# Engineering an antibody Fv against a HigA antidote protein

The target was a HigA-family addiction module antidote protein from Lactobacillaceae, or possibly one domain of it. Its binding site was a largely helical surface, flanked by loops, that mixed charged and hydrophobic side chains.

Target sequence: MAKIPLPTIGEILQEEFMIPLSISPVALSKETTISLEQIDHILHNKLIINADISQQLGQVFHVSDNYFLKLQKDINNRKW

Starting Fv: VH: EVQLVQSGAEVKKPGASVKVSCKASGYTFTEHYYHWVRQAPGQGLEWIGYIDAEENMATYRRKFQGRVTMTADTSTSTVYMELSSLRSEDTAVYYCARDKDGTNPLGYWGQGTLVTVSS VL: DVQVTQSPSSLSASVGDRVTITCRSSQSIRFFFGFNRLSWYLHKPGKAPQLLIYETSRRASGVPDRFSGSGSGTDFTLTISSLQPEDFATYYCQQDNPEEWTFGQGTKVEIK

All structures and effects on binding were computed, and none was measured. Binder residues are marked HC (heavy chain) or LC (light chain), and unmarked residues belong to the target. Numbering runs sequentially along each chain and follows no antibody scheme. Each mutant was built on and compared with the baseline, the best design up to that point.

## 1. LC F33H + F35V

The first mutant, LC F33H + F35V, was predicted to bind far more loosely than the starting design. LC Phe33 had rested against Glu15 and Glu16, and LC Phe35 against hydrophobic Leu6, Leu71 and Ile75. The mutant could not be placed reliably on the target. Loss of nonpolar surface was a plausible cause, although the two replacements could not be judged separately.

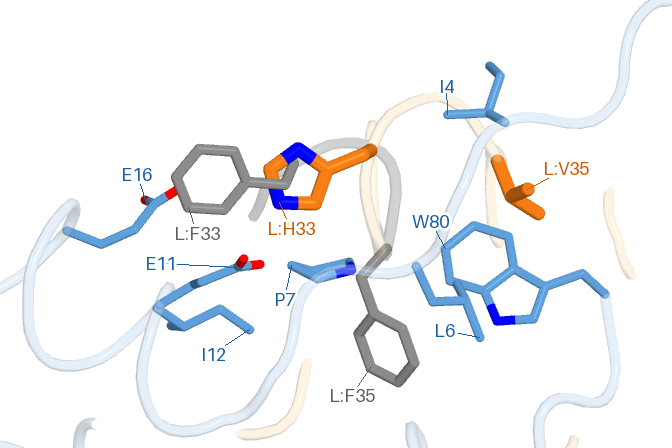
LC F33H + F35V with target Leu6, Pro7, Ile12 and Glu16, showing old side chains in gray, new ones in orange and target residues in blue. These views use one predicted model apiece and draw its polar contacts as dashes; only those that persist from model to model count as bonds in the text.

## 2. HC M57G + LC F35P

Computed against the baseline, HC M57G + LC F35P was strongly negative for binding. HC Met57 had contacted Gln55, Asp65 and Asn66, with a backbone hydrogen bond to Asn66, while LC Phe35 had covered the hydrophobic patch. No dependable model of the complex emerged. Glycine removes a side chain and proline constrains the backbone, so either could have disturbed its loop.

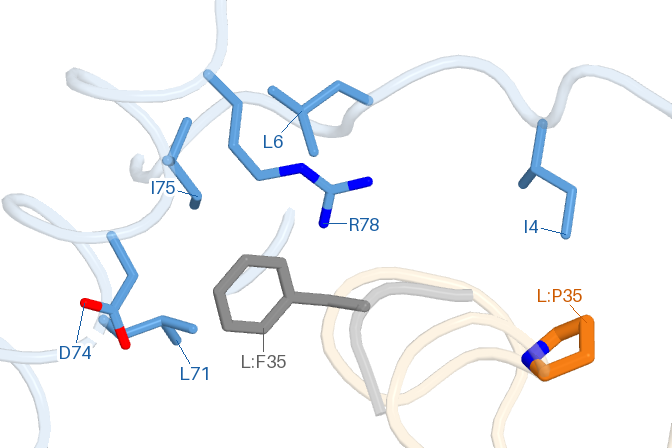
LC F35P laid onto the earlier design's pose, with target Leu6, Leu71, Ile75 and Arg78.

## 3. LC F33R + G34Y

With LC F33R + G34Y installed, the Fv was predicted to be a superior binder, and it became the baseline. LC Gly34 had made no steady contact, whereas the tyrosine lay against Pro7. LC Arg33 only grazed Glu16, and contacts from LC Phe35 to Leu6 and LC Pro98 to Lys70 disappeared. Aromatic rings stack well on proline, and arginine suits an acidic neighborhood, so either replacement may have helped.

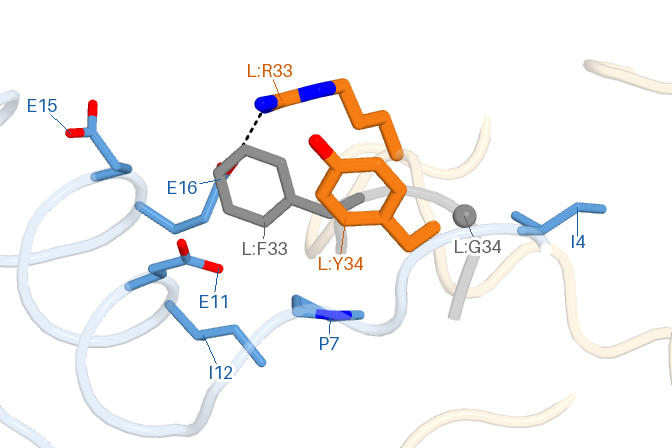
LC F33R + G34Y with target Pro7, Glu11, Glu15 and Glu16.

## 4. HC D101K

With HC D101K, the modelled association deteriorated. The aspartate had touched Asn77; the lysine kept that contact but also brought its positive charge against Lys73. Although HC Glu55 gained a salt bridge to Lys73, HC Tyr33 lost contact with it. Repulsion between the two lysines was a likely cost.

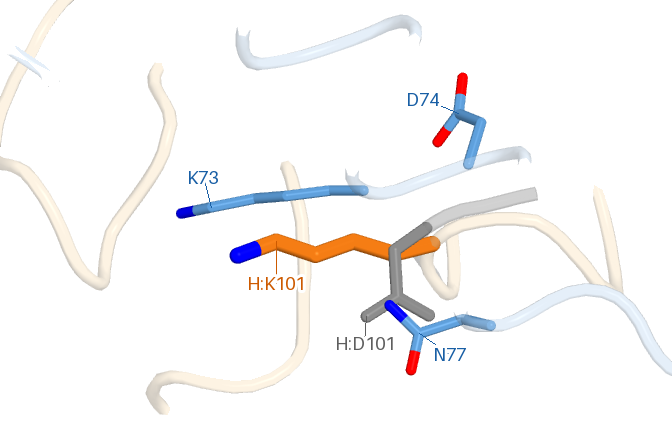
HC D101K with target Lys73, Asp74 and Asn77.

## 5. HC M57Q + LC Y34K

Grafting HC M57Q + LC Y34K onto the baseline greatly loosened its predicted grip. Polar side chains replaced both the methionine beside Gln55, Asp65 and Asn66 and the ring on Pro7. Packing may have suffered at either site, but the mutant's position on the target was too uncertain to tell.

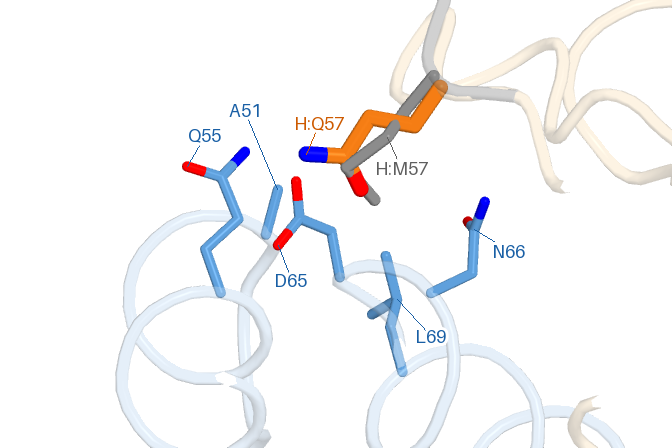
HC M57Q laid onto the earlier design's pose, with target Gln55, Asp65 and Asn66.

## 6. HC Y33F

Evaluation of HC Y33F predicted a looser binder than the baseline. Phenylalanine lay against Lys70 and Lys73 just as tyrosine had. However, the salt bridge from HC Asp99 to Lys70 was lost, as was the backbone hydrogen bond from HC Gly102 to Asp74. The tyrosine hydroxyl may therefore have helped organize the surrounding polar contacts.

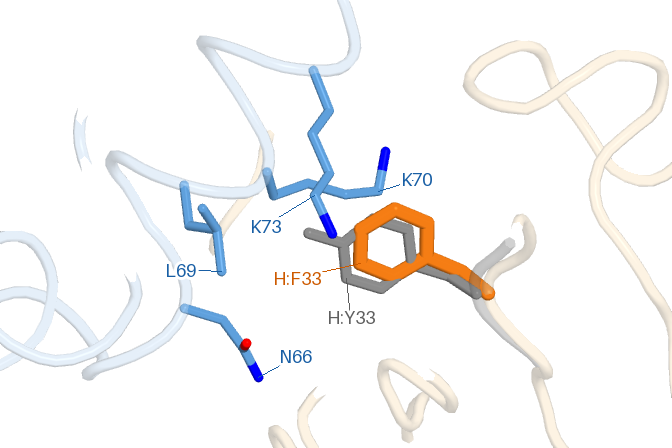
HC Y33F with target Asn66, Leu69, Lys70 and Lys73.

## 7. HC D101W

The computed outcome for HC D101W was flat, and the baseline was retained. Tryptophan kept the aspartate's contact with Asn77 and added Lys73, while LC Arg37 lost a salt bridge to Asp74. Since this position tolerated both bulk and loss of the acid, the earlier penalty for lysine probably arose from its positive charge.

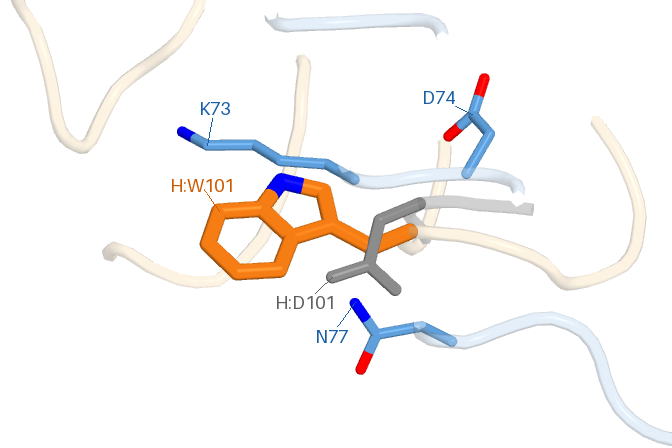
HC D101W with target Lys73, Asp74 and Asn77.

## 8. HC D99Q + LC E99F

Carrying HC D99Q + LC E99F, the Fv was expected to be a far inferior binder. HC Asp99 had formed a salt bridge with Lys70, and LC Glu99 had hydrogen-bonded to the backbone and side chain of Ser64. Glutamine lacks the charge for the first role, and phenylalanine the acceptors for the second. Either loss could have mattered, but there was no trustworthy structure to inspect.

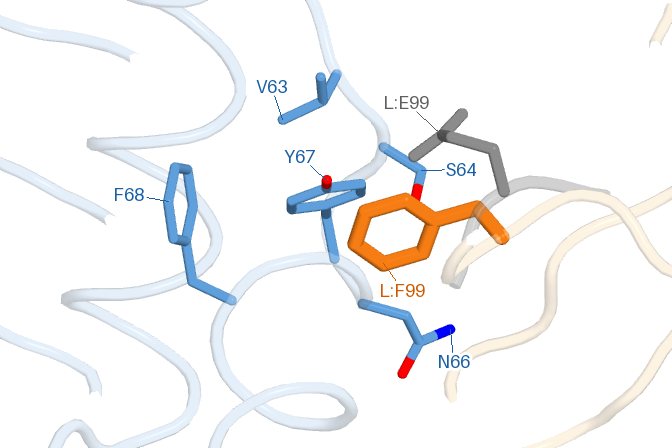
LC E99F laid onto the earlier design's pose, with target Val63, Ser64 and Tyr67.

## 9. HC Y33E

With HC Y33E, association appeared to weaken in the prediction. Tyrosine had spanned Lys70 and Lys73, whereas glutamate engaged only Lys70, through a salt bridge. The Fv shifted, HC Asp99 lost its own bridge to that lysine, and HC Tyr50 left Asn66. The new ion pair thus seemed to displace an existing one while sacrificing aromatic packing.

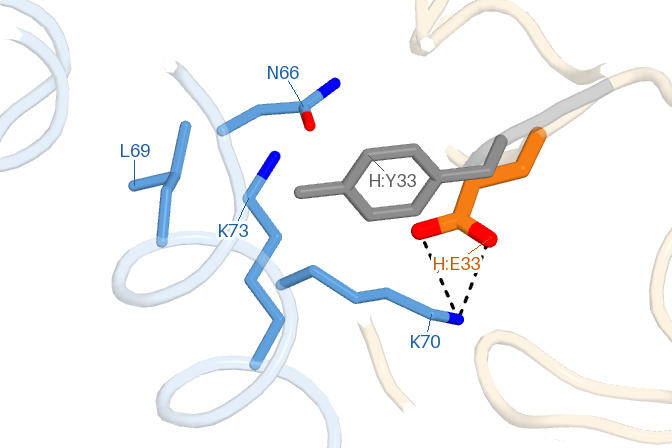
HC Y33E with target Asn66, Lys70 and Lys73.

## 10. LC F35L

Introducing LC F35L left the predicted grip about the same, and it was not kept. In this baseline the phenylalanine contacted Leu71 and Arg78, while leucine merely brushed Ile12 and Leu71. The ring appeared dispensable when a sizeable hydrophobic side chain took its place.

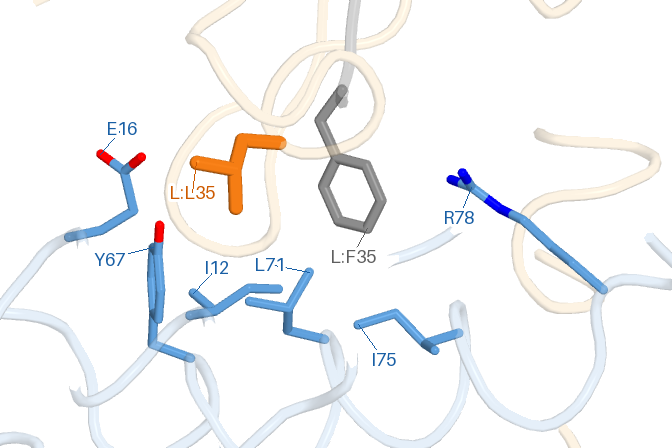
LC F35L with target Ile12, Leu71, Ile75 and Arg78.

## 11. LC P98I

LC P98I gave a tighter predicted binder and was carried forward. Proline had contacted Tyr67 and Leu71. Isoleucine retained both and reached Lys70, which also gained a contact from LC Trp101. The branched side chain probably fitted this surface more fully, since the hydrocarbon stem of a lysine can extend a hydrophobic patch.

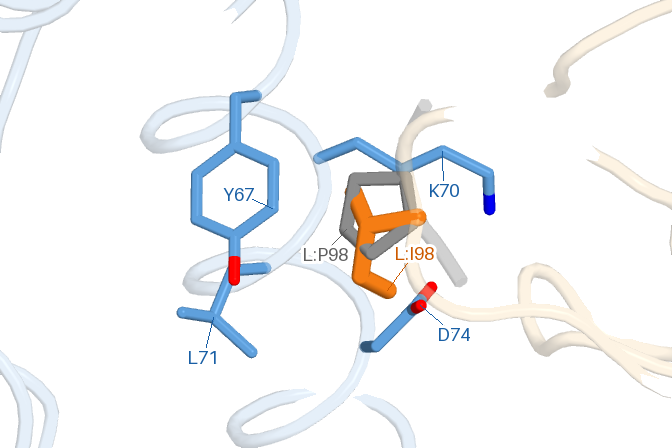
LC P98I with target Tyr67, Lys70 and Leu71.

## 12. HC D99E

Computed against the new baseline, HC D99E was positive for binding and was adopted. Both acids formed a salt bridge with Lys70. Glutamate also approached the like-charged Asp74, and LC Phe32 lost contact with Pro7, so the contacts alone did not explain the gain. The extra methylene may have allowed better salt-bridge geometry.

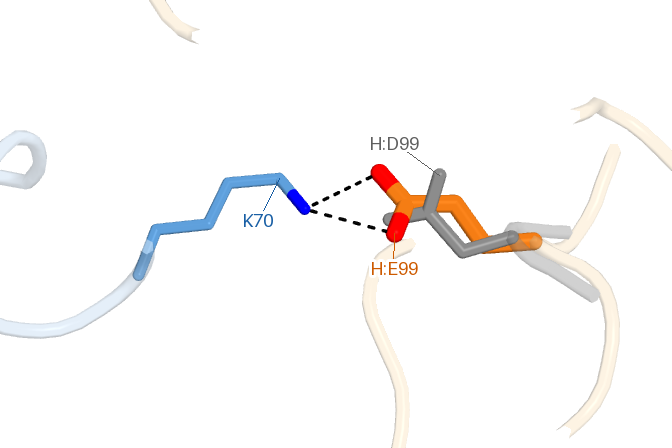
HC D99E with target Lys70.

## 13. HC M57W

With HC M57W in place, the Fv was modelled as a markedly inferior binder. Tryptophan still touched Asp65 and Asn66, but it exchanged Gln55 for Ala51 and lacked methionine's backbone hydrogen bond to Asn66. HC Tyr50 also lost Asn66, and HC Glu55 lost Ala51. The rigid indole apparently crowded a site that had accommodated a flexible chain.

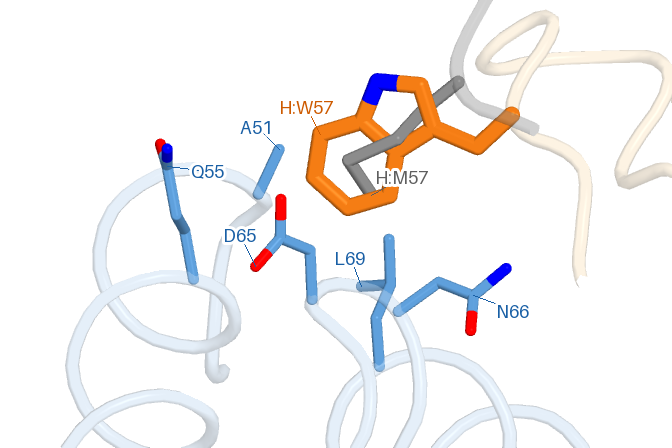
HC M57W with target Ala51, Gln55, Asp65 and Asn66.

## 14. HC Y33Q + LC F32K

With HC Y33Q + LC F32K, the predicted association deteriorated sharply. HC Gln33 offered a hydrogen bond to Lys70 in place of ring contacts with Lys70 and Lys73, and HC Glu99 lost its salt bridge. LC Phe32 had nestled against Ile12, Glu16 and Leu71, whereas the lysine made only a backbone hydrogen bond to Glu16. The new polar contacts seemed unable to repay these combined losses.

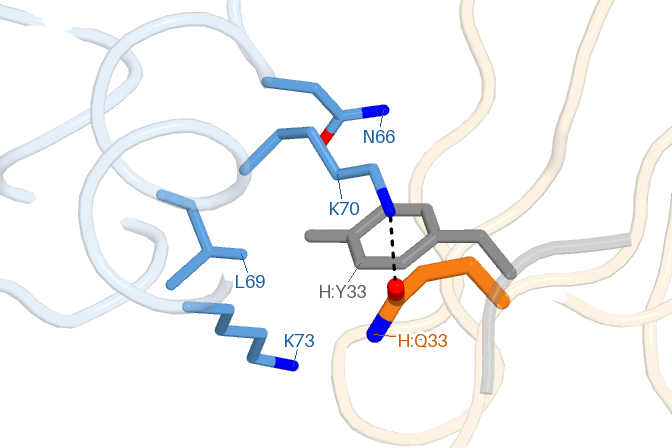
HC Y33Q with target Asn66, Lys70 and Lys73.

## 15. LC Y34R

Grafting LC Y34R onto the baseline left its computed grip essentially unchanged, so tyrosine stayed. The ring had covered Ile4, Leu6 and Pro7. Arginine kept the first two and hydrogen-bonded to the backbone of Pro5, while LC Arg58 gained a bond to the backbone of Trp80. These bonds may have offset the lost packing.

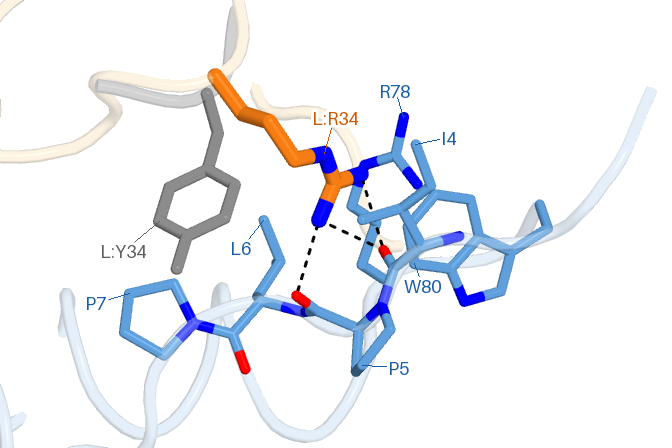
LC Y34R with target Ile4, Pro5, Leu6 and Pro7.

## 16. LC N97I

The LC N97I mutant was predicted to be a much looser binder than the baseline. Asparagine had only skimmed Tyr67, and isoleucine made no lasting contact, too small a difference to explain the result. Elsewhere, LC Glu99 left Val63 and LC Arg58 lost its hydrogen bond to the backbone of Lys79. The asparagine may have supported the shape of its own loop.

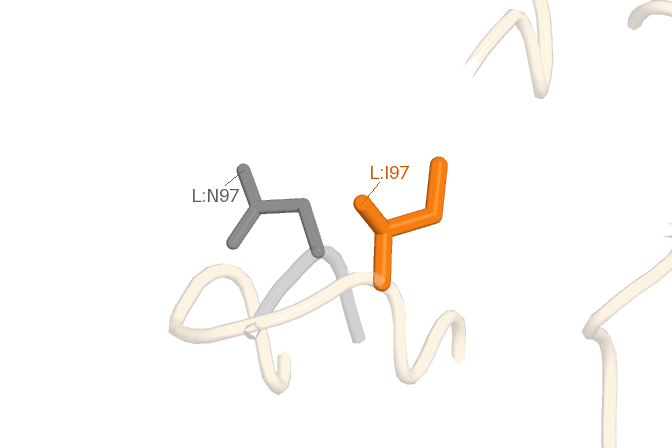
LC N97I, with no target residue near enough to be drawn.

## 17. LC D96S + E99D

The calculation for LC D96S + E99D came out flat for binding, and neither replacement was kept. LC position 96 made no steady contact before or after. LC Asp99 lost the glutamate's contact with Val63 but still touched Tyr67 and hydrogen-bonded to the backbone and side chain of Ser64. The carboxylate seemed to matter more than side-chain length.

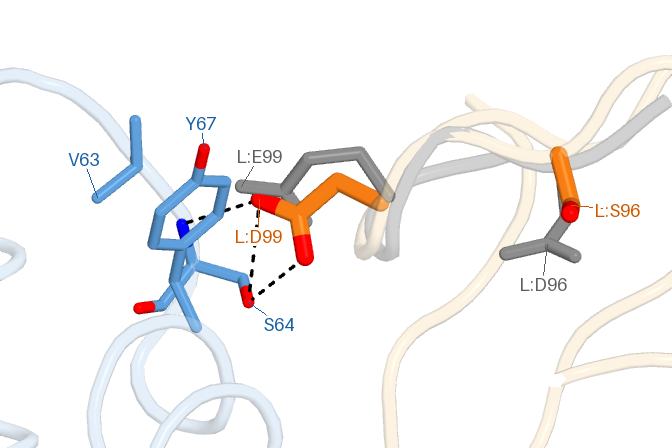
LC D96S + E99D with target Val63, Ser64 and Tyr67.

## 18. HC M57S + LC R58W

With HC M57S + LC R58W installed, the Fv was predicted to be an inferior binder. Serine kept the backbone hydrogen bond to Asn66 and added one from its side chain, but gave up methionine's packing. LC Arg58 had sat near Arg78 and bonded to the backbone of Lys79, whereas tryptophan lay against Ala2 and Lys3. Either exchange could have caused the decline.

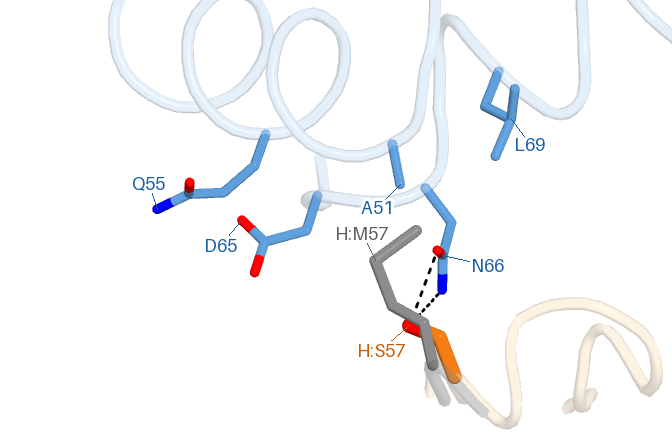
HC M57S with target Gln55, Asp65 and Asn66.

## The final design and the preferences of the target

The best design was mutant 12, which carried HC D99E and LC F33R + G34Y + P98I. It was predicted to bind far better than the starting Fv, and its interface was modelled with confidence.

Final Fv: VH: EVQLVQSGAEVKKPGASVKVSCKASGYTFTEHYYHWVRQAPGQGLEWIGYIDAEENMATYRRKFQGRVTMTADTSTSTVYMELSSLRSEDTAVYYCAREKDGTNPLGYWGQGTLVTVSS VL: DVQVTQSPSSLSASVGDRVTITCRSSQSIRFFRYFNRLSWYLHKPGKAPQLLIYETSRRASGVPDRFSGSGSGTDFTLTISSLQPEDFATYYCQQDNIEEWTFGQGTKVEIK

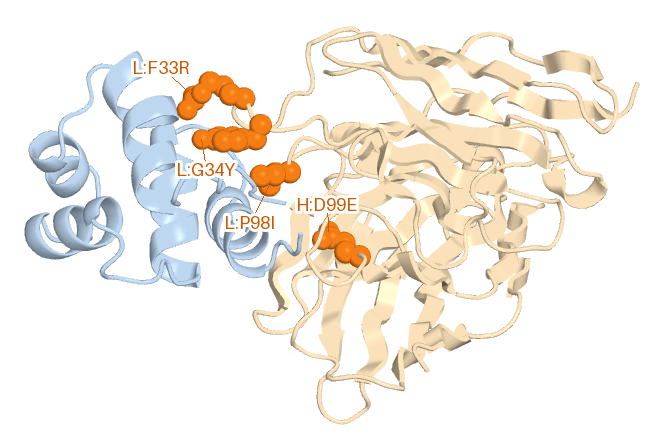
The final complex, with the target in pale blue, the binder in pale orange and side chains that differ from the start as orange spheres.

The predictions favored surrounding Lys70 with both charge and packing: glutamate at HC 99, tyrosine at HC 33, and isoleucine at LC 98, which also covered Tyr67 and Leu71. Nearby, they favored flexible methionine at HC 57 against Asn66, an acid at LC 99 for Ser64, and asparagine at LC 97 despite its slight contact.

In the first light-chain loop, the favored design set hydrophobic side chains at LC 31, 32 and 35 against the patch formed by Leu6, Ile12 and Leu71, while LC Arg33 formed salt bridges with Glu15 and Glu16. There was latitude for tyrosine or arginine at LC 34, phenylalanine or leucine at LC 35, and aspartate or tryptophan at HC 101.

The predictions argued against a positive charge beside Lys73, a bulky ring at HC 57, and replacing HC Tyr33, even with phenylalanine. New polar contacts were generally a poor trade when they came at the expense of existing packing or the salt bridge from HC 99 to Lys70.